# Designing a minibinder against cutinase

The binder covers a stretch of cutinase where an exposed strand runs beside a largely nonpolar helical surface. The target comes from a sordariomyceta fungus, and its sequence may represent a single domain.

Target sequence: MVRLFNLASTKCPNAKVVAGGYSQGAALTAASIRDLDAGVRGKIVGAVLFGYTKNMQNKGQIPNYPSDRLEVFCADGDLVCTGTLIVTPAHLSYGDEAAEEAPHFLIERIRASR

Starting binder, 74 residues: GSYLYLNFAFEVPKDDEKAAELIKALLKKAFAFLKSEAKLLEELGGDAEELEELFEKMWEEMLEISEKFFEENS

Co-folded model of the target and the binder:
Amino acid sequence: MVRLFNLASTKCPNAKVVAGGYSQGAALTAASIRDLDAGVRGKIVGAVLFGYTKNMQNKGQIPNYPSDRLEVFCADGDLVCTGTLIVTPAHLSYGDEAAEEAPHFLIERIRASR
Amino acid sequence: GSYLYLNFAFEVPKDDEKAAELIKALLKKAFAFLKSEAKLLEELGGDAEELEELFEKMWEEMLEISEKFFEENS
């Protein structure tokens, strides 16, 4: 994941990036953003996380990343968001958010980054 | 354990309408992949080879969407 962010920064140094992840992929995306050099992390204008398995541990945030560039979607009853490993039907419920709210947030972040 | 997961990172086009198209296409593809993965885990207990094939397909399609988009705008 960090290697993908660094490759994008090298190939297109003026480009902005959006990122996201679901479940353990959300945790991987968060850890990767946390570990980037500040210059590369600054190119990530927005991130969206669904069923964020580190939501409790990281208090709804990505370490080292501005909270206004991040939106976390954790449905009521999705117990992975509360620090458990229990998968409930709520963990499979993010289709509407992915179709509307998450694209909307990322588009707003892109416009703000201009 | 066996967890459903997805991650992505993509360059943002300069054109707002094209950026919106790209974001919607990528998220649609990603969540279509998650739906297929969830079905396999629910009905079949997750065949490792089928899950790997779905992941490769998703990666190739998302990469193709991104590359085609940047070729058109470079």

The binder's strand pairs with the target's through backbone hydrogen bonds to target V18, G20 and Y22. Its first helix lies across target Y94, A98, P103 and I107. All structures and effects here are computed, and none has been confirmed by experiment.

Each mutant is made from, and compared with, the best design so far. Edited residues belong to the binder, and target residues are marked as such.

## Mutant 1

Problem: What does K24R do in the first helix?

Solution: The edit is predicted to be advantageous and is carried forward. K24 only grazes target P103, whereas R24 rests against it. Arginine keeps the positive charge, and its longer reach and flat tip may cover the proline ring better.

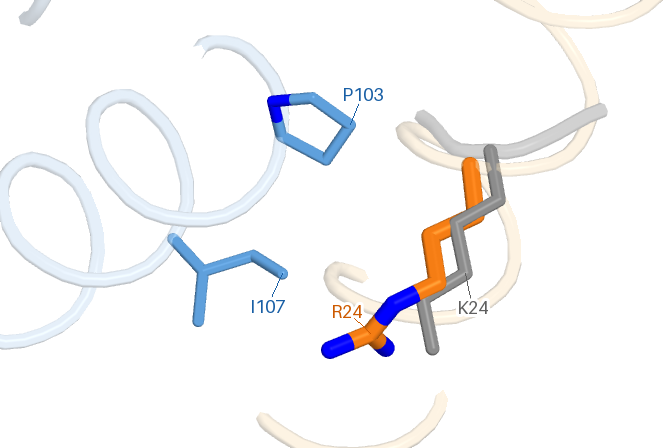
K24R near target P103 and I107, with the old side chain gray, the new one orange and target residues blue. Only one of the repeated predictions is pictured each time, with dashes for its possible hydrogen bonds; a bond that most other predictions lack is treated as absent in the text.

## Mutant 2

Problem: How does F10N fare in the strand?

Solution: It is predicted to be harmful and is dropped. F10 makes a backbone hydrogen bond with target V18, but the mutant cannot be placed on the target with confidence. Asparagine could make the same bond, so its weaker preference for strands, or the loss of the ring's support for the fold, may be responsible.

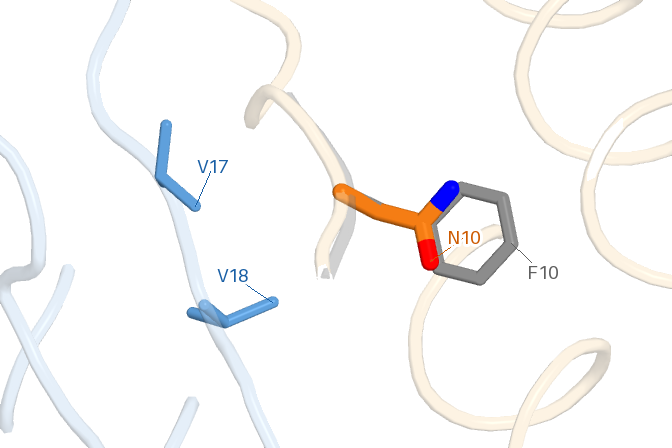
F10N beside target V17 and V18.

## Mutant 3

Problem: What follows from Y5M, early in the strand?

Solution: The edit is predicted to be harmless, with no gain, so Y5 stays. Tyrosine and methionine both lie against target Q24 and G25, which suggests that this contact does not need an aromatic ring.

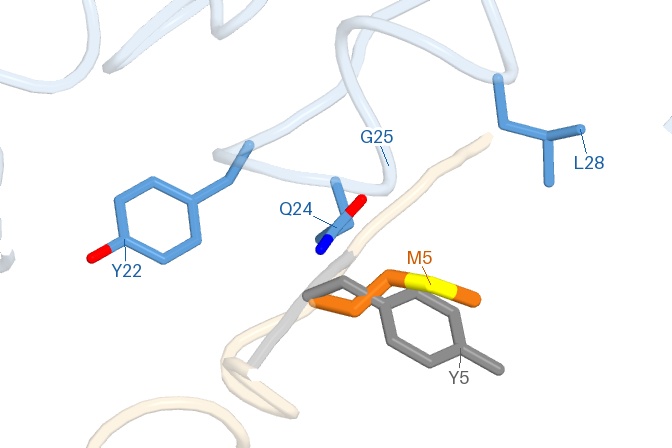
Y5M with target Y22, Q24, G25 and L28.

## Mutant 4

Problem: What is the effect of F8V in the middle of the strand?

Solution: F8V is predicted to be damaging and is set aside. F8 covers target A19 and G20 and hydrogen bonds to the G20 backbone, while the mutant has no reliable placement. These tiny target residues leave room for a broad side chain, which valine probably cannot fill.

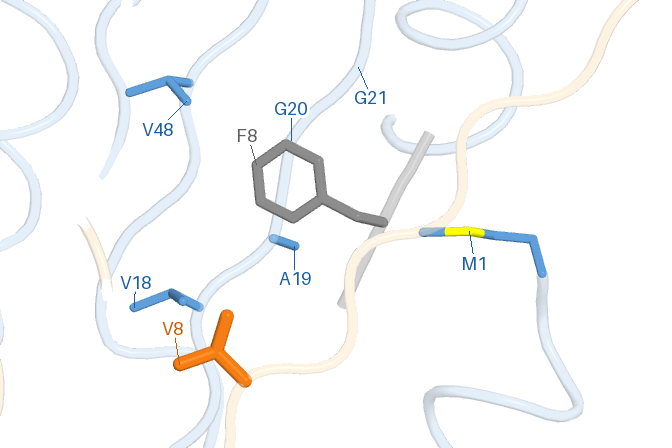
F8V laid onto the earlier design's pose, near target V18, A19, G20 and V48.

## Mutant 5

Problem: What about F8I at the same position?

Solution: This edit is also predicted to be damaging, and F8 remains. Isoleucine keeps the contacts with target A19 and G20 and the backbone bond, but binder N7 loses touch with target G25. Like valine, it branches next to the backbone and may fit this flat patch less well than a ring.

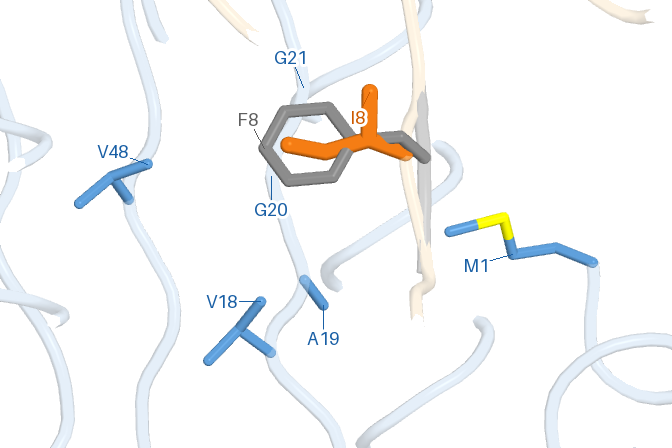
F8I near target V18, A19, G20 and V48.

## Mutant 6

Problem: How does F31A, midway along the first helix, affect the design?

Solution: It is predicted to be helpful and joins the best design so far. F31 contacts target F50, Y94 and A98, whereas A31 sits against target A98 and A99.

Elsewhere, binder L4 gains a backbone bond with target Q24, binder E17 forms a salt bridge with target R111, and binder R24 meets target I107. Binder Y3, L4 and V12 lose packing on target Q24, Y22 and V17, respectively. These widespread shifts suggest that removing the ring lets the binder settle into a better position.

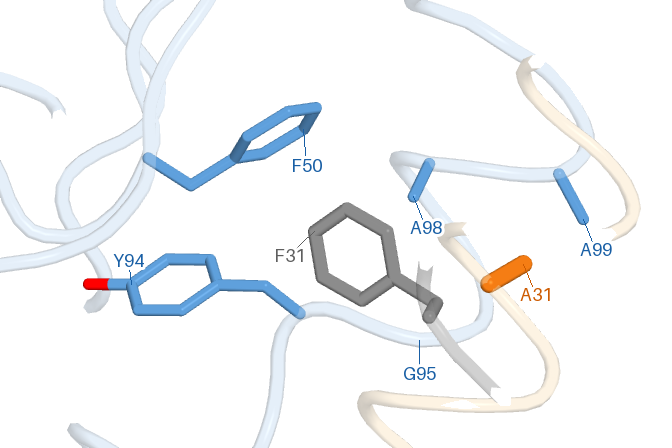
F31A among target F50, Y94, A98 and A99.

## Mutant 7

Problem: What does K35R do one helical turn further on?

Solution: The edit is predicted to be tolerated, without benefit, and is not adopted here. Both side chains touch target G95 and form a salt bridge with target D96. Arginine adds a hydrogen bond to the G95 backbone, and binder W59 reaches target F5. However, packing at position 35 on target D96 is lost, as is that of binder L34 on target G95, so the changes may cancel.

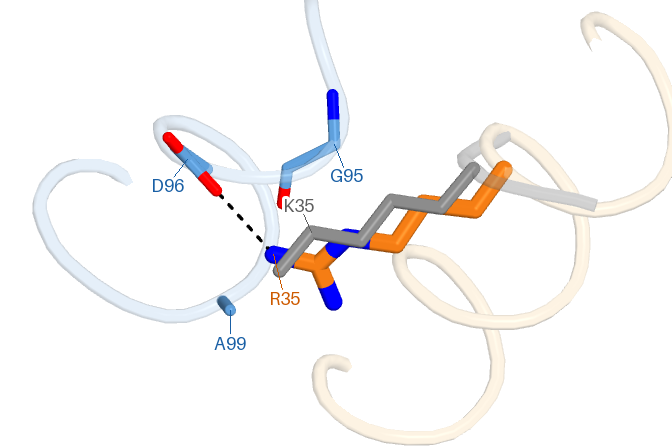
K35R beside target G95, D96 and A99.

## Mutant 8

Problem: What happens when K35R comes with K14E in a loop and D16P at the start of the first helix?

Solution: The combination is predicted to be advantageous, and all three edits are kept. Position 14 has no lasting target contact before or after. D16 only brushes target I110 and R111, whereas P16 leans on target R114, and binder A19 now meets target I110. R35 makes the same contacts as before.

Proline often suits the start of a helix and may steady this one. K35R made no difference alone, which points toward the other edits or their combination, but their shares are unknown.

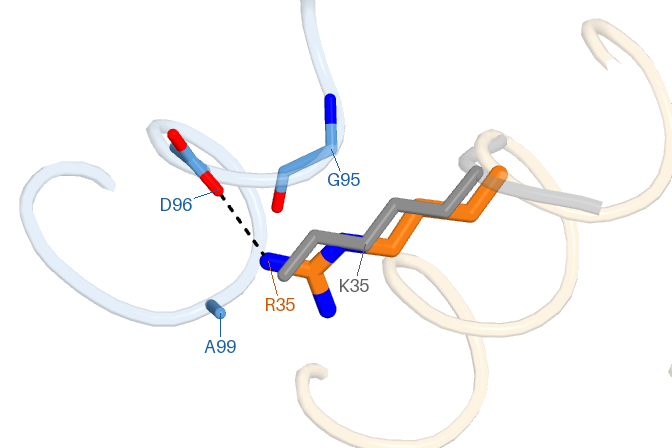
K35R with target G95, D96 and A99.

## Mutant 9

Problem: How do L4I, just before the strand, and F8W fare together?

Solution: The pair is predicted to be harmless but no better, and neither edit is kept. L4 hydrogen bonds through its backbone to target S23 and Q24, while I4 has no steady contact. W8 preserves the contacts of F8 and extends to target V18 and V48, and binder E37 meets target Y22. A gain from the larger ring could be offsetting a loss at position 4, though neither is tested alone.

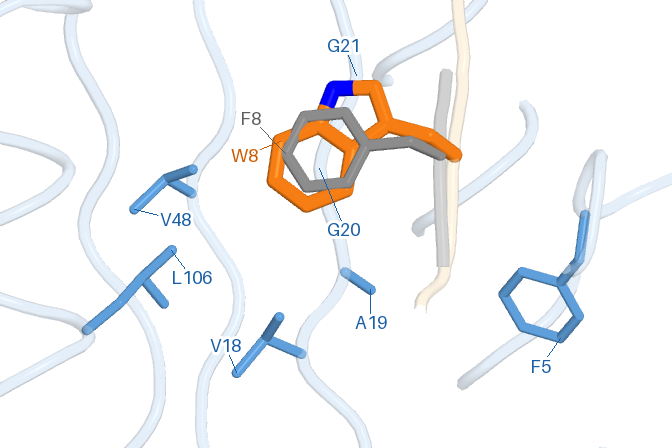
F8W near target V18, A19, G20 and V48.

## Mutant 10

Problem: What comes of Y5R in the strand with L34I in the first helix?

Solution: Together they are predicted to be helpful, and both enter the best design so far. R5 lies on target Q24 as Y5 did, and I34 keeps the nonpolar contacts of L34 with target Y22 and Y94. Binder A31 newly touches target G95, perhaps reflecting a closer helix. The contacts explain little of the gain, and neither edit can be credited alone.

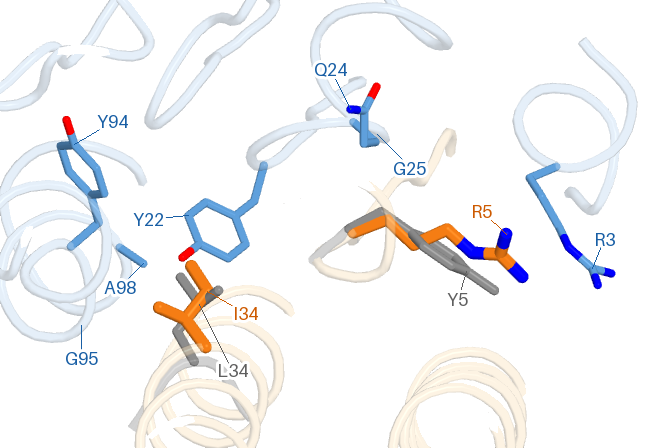
L34I and Y5R with target Y22, Q24, G25 and Y94.

## Mutant 11

Problem: What does E60Q do in the second helix?

Solution: It is predicted to be tolerated, with no advantage, so E60 stays. Neither side chain has a steady target contact, which probably explains why removing the charge matters little. Binder L6 gains packing on target Y22 without changing the outcome.

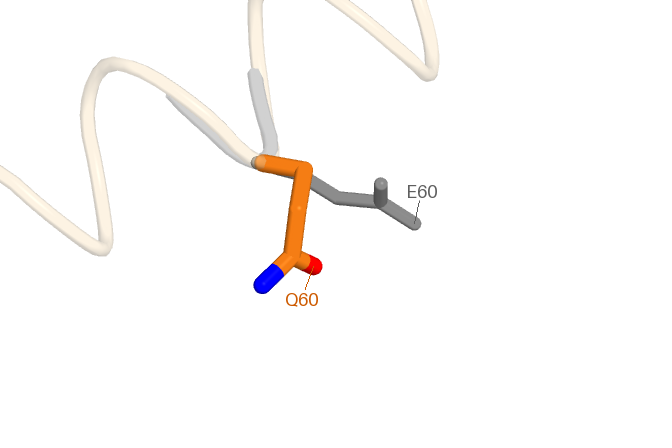
E60Q, with no target residue close enough to be drawn.

## Mutant 12

Problem: How does the design respond to G1L at the N terminus and E37L in the first helix?

Solution: The pair is predicted to be harmful and is discarded. G1 skims target S23, Q24 and V87, while L1 lies on target Q24, L85 and V87. E37 scarcely reaches target Y22, while L37 contacts both it and target L92.

Binder L27 and I34 gain contacts with target A98 and G95, respectively, and binder E42 leaves target L92. The added nonpolar packing looks favorable, so the contacts do not explain the decline.

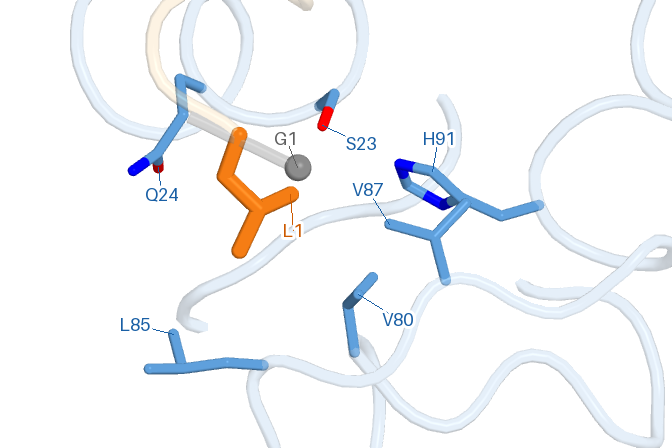
G1L near target S23, Q24, L85 and V87.

## Mutant 13

Problem: What is the effect of V12I, just after the strand, with E17D in the first helix?

Solution: These edits are predicted to be harmless, bring no gain and are not kept. I12 retains the backbone bond to target K16 and the packing on target K16, V18 and I110. D17 preserves the salt bridge with target R111, and binder R24 no longer sits close to that like charge. Both edits conserve the original chemistry, which fits the unchanged outcome.

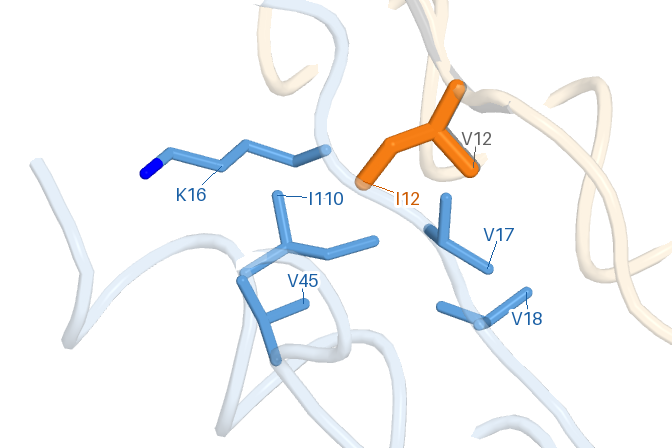
V12I with target K16, V18 and I110.

## Mutant 14

Problem: What follows from L6V in the strand and E52V in the second helix?

Solution: The pair is predicted to be severely damaging and is dropped. V6 keeps the backbone bond to target Y22 and now packs there, as does binder L4, while binder A31 loses target G95. Position 52 has no steady target contact in either form.

These modest shifts do not account for so large an effect. Valine is poorly suited to helices and smaller than leucine, so either edit might disturb the binder's own fold.

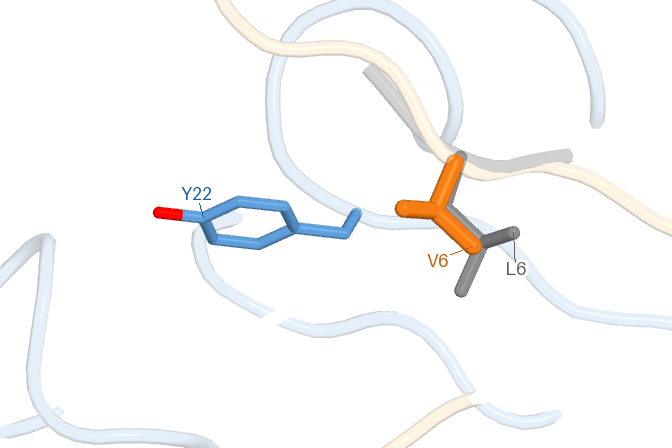
L6V beside target Y22.

## Mutant 15

Problem: How do A31D and L41A in the first helix fare with F55V in the second?

Solution: The set is predicted to be very harmful, and none of it is kept. A31 nestles against target G95, A98 and A99, but D31 barely meets G95 and A98. A41 loses the contact L41 made with target L92, and position 55 has no steady target contact either way. Binder I23 and R24 leave target I107, despite some new contacts elsewhere.

A charge facing a tight nonpolar patch, a shortened leucine and a possibly weakened binder core could each contribute.

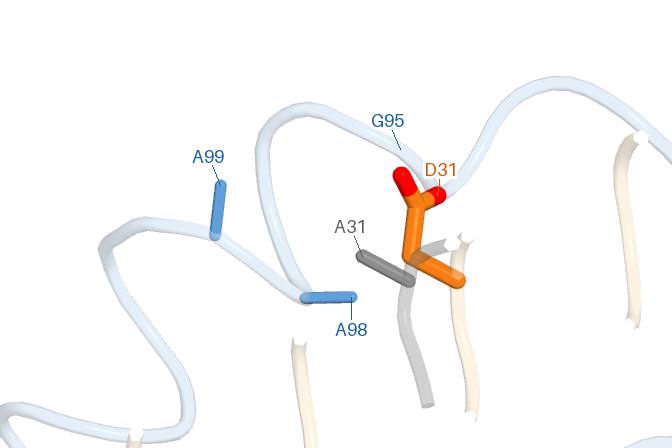
A31D facing target G95, A98 and A99.

## Mutant 16

Problem: What happens with E11D in the strand, I34K in the first helix and L63I in the second?

Solution: This mutant is predicted to be strongly damaging and is set aside. D11 keeps the contact with target A15 and adds target A8, while position 63 stays away from the target. I34 rests on target Y22 and Y94, but K34 only grazes Y22. Binder A38 and E42 also lose target L92.

Placing a charge against the tyrosines may loosen this end of the helix, although I34K is not tested alone.

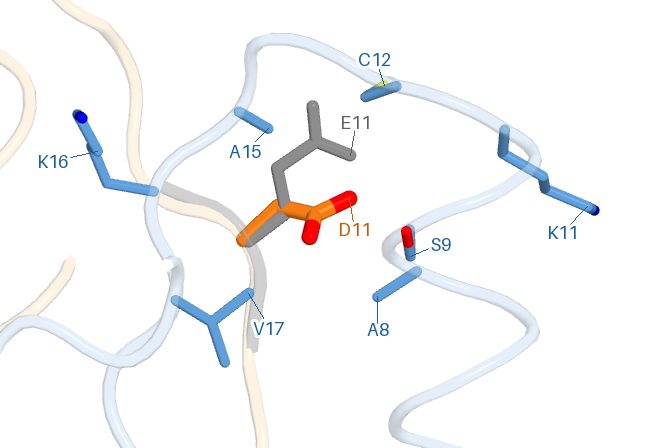
E11D near target A8, C12 and A15.

## Mutant 17

Problem: What do L4I and F8I do together with A38D in the first helix?

Solution: They are predicted to be highly harmful and are not adopted. Beforehand, L4 bonds to target S23 and Q24, F8 covers target A19 and G20, and A38 touches target L92. The mutant has no dependable placement, so its contacts are unknown. F8I was already unfavorable alone, and an aspartate facing leucine may add to the cost.

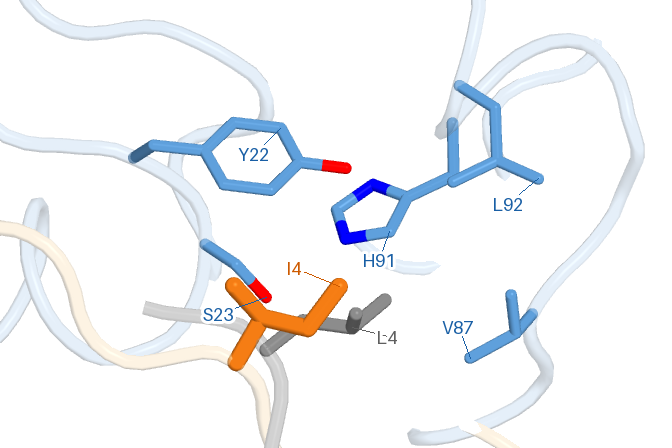
L4I with target Y22, S23, V87 and L92.

## Mutant 18

Problem: How does S2H near the N terminus fare with I23V in the first helix?

Solution: The pair is predicted to be tolerated, with no gain, and is not kept. H2 rests on target Q24, which S2 only brushes. V23 gives up target I110 but retains target V18, P103, L106 and I107. A slightly smaller nonpolar residue seems adequate here, though the histidine could mask a small cost.

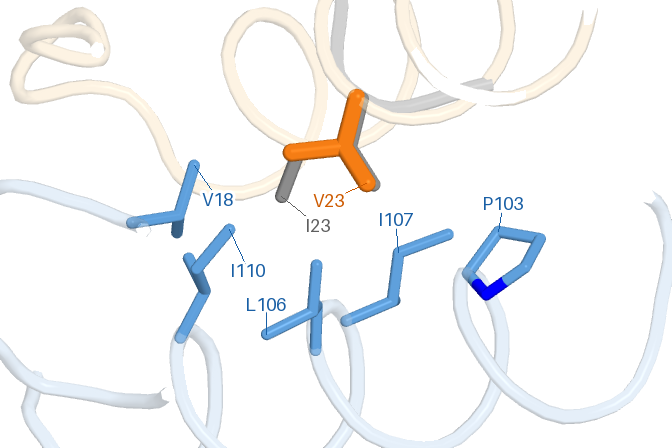
I23V among target V18, P103, L106, I107 and I110.

## Mutant 19

Problem: What is the result of A19E and E37K, both in the first helix?

Solution: The pair is predicted to be very damaging and is discarded. A19 sits against target I110 and E37 only skims target Y22, but the mutant cannot be confidently positioned. Glutamate may be too large and polar for the spot beside I110, although the charge reversal at position 37 could also matter.

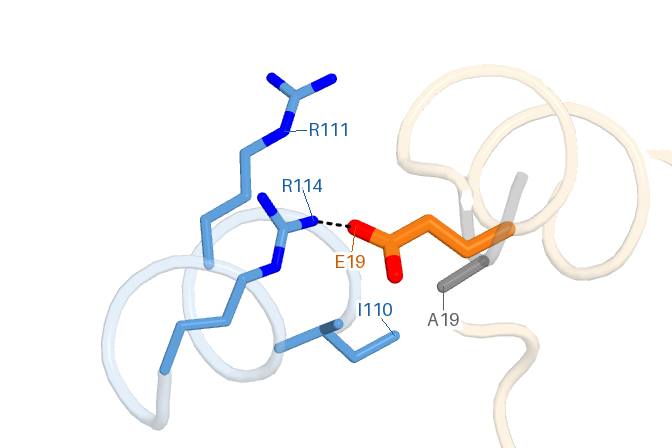
A19E near target I110, R111 and R114.

## What this target wants from a binder

The overall best design is mutant 10, which carries Y5R, K14E, D16P, K24R, F31A, L34I and K35R. It is predicted to be far better than the start, with a confidently modelled interface.

Final sequence: GSYLRLNFAFEVPEDPEKAAELIRALLKKAAAFIRSEAKLLEELGGDAEELEELFEKMWEEMLEISEKFFEENS

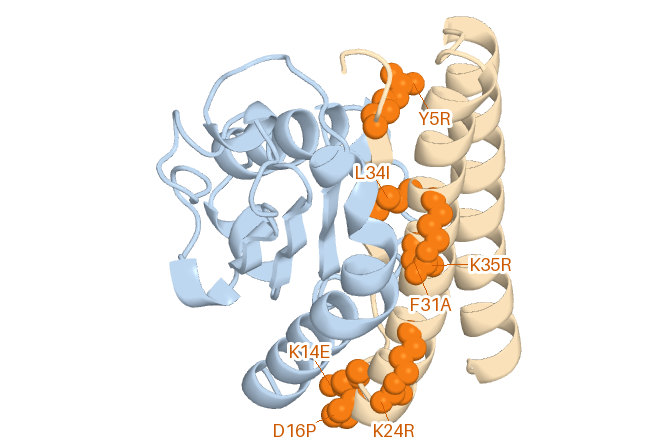
The final complex, with the target pale blue, the binder pale orange and side chains that differ from the start as orange spheres.

The predictions favor an extended binder segment whose backbone, at positions 4, 6, 8, 10 and 12, hydrogen bonds along the target from Q24 to K16. Position 8 does best with an aromatic ring over target A19 and G20, and position 10 prefers phenylalanine to asparagine. Position 5 is permissive, accepting tyrosine, methionine or arginine beside target Q24.

Along the first helix, they favor alanine at position 31, close against target G95, A98 and A99. The best design also has alanines at 19, 20 and 38, facing target I110, I107 and L92. Medium nonpolar side chains suit position 23 in the patch around target L106, position 27 on target P103, position 34 on the target tyrosines and position 41 on target L92.

Charges fit at the margins, with an acidic residue at 17 for target R111 and a basic one at 35 for target D96. Arginine is preferred to lysine at 24.

The predictions argue against valine or isoleucine at position 8 and phenylalanine at 31. They also caution against charges at 19, 31, 34 and 38, and against valine at 6, 52 or 55, though these appear only in combined edits. Extra contacts alone are no guarantee of stronger predicted binding.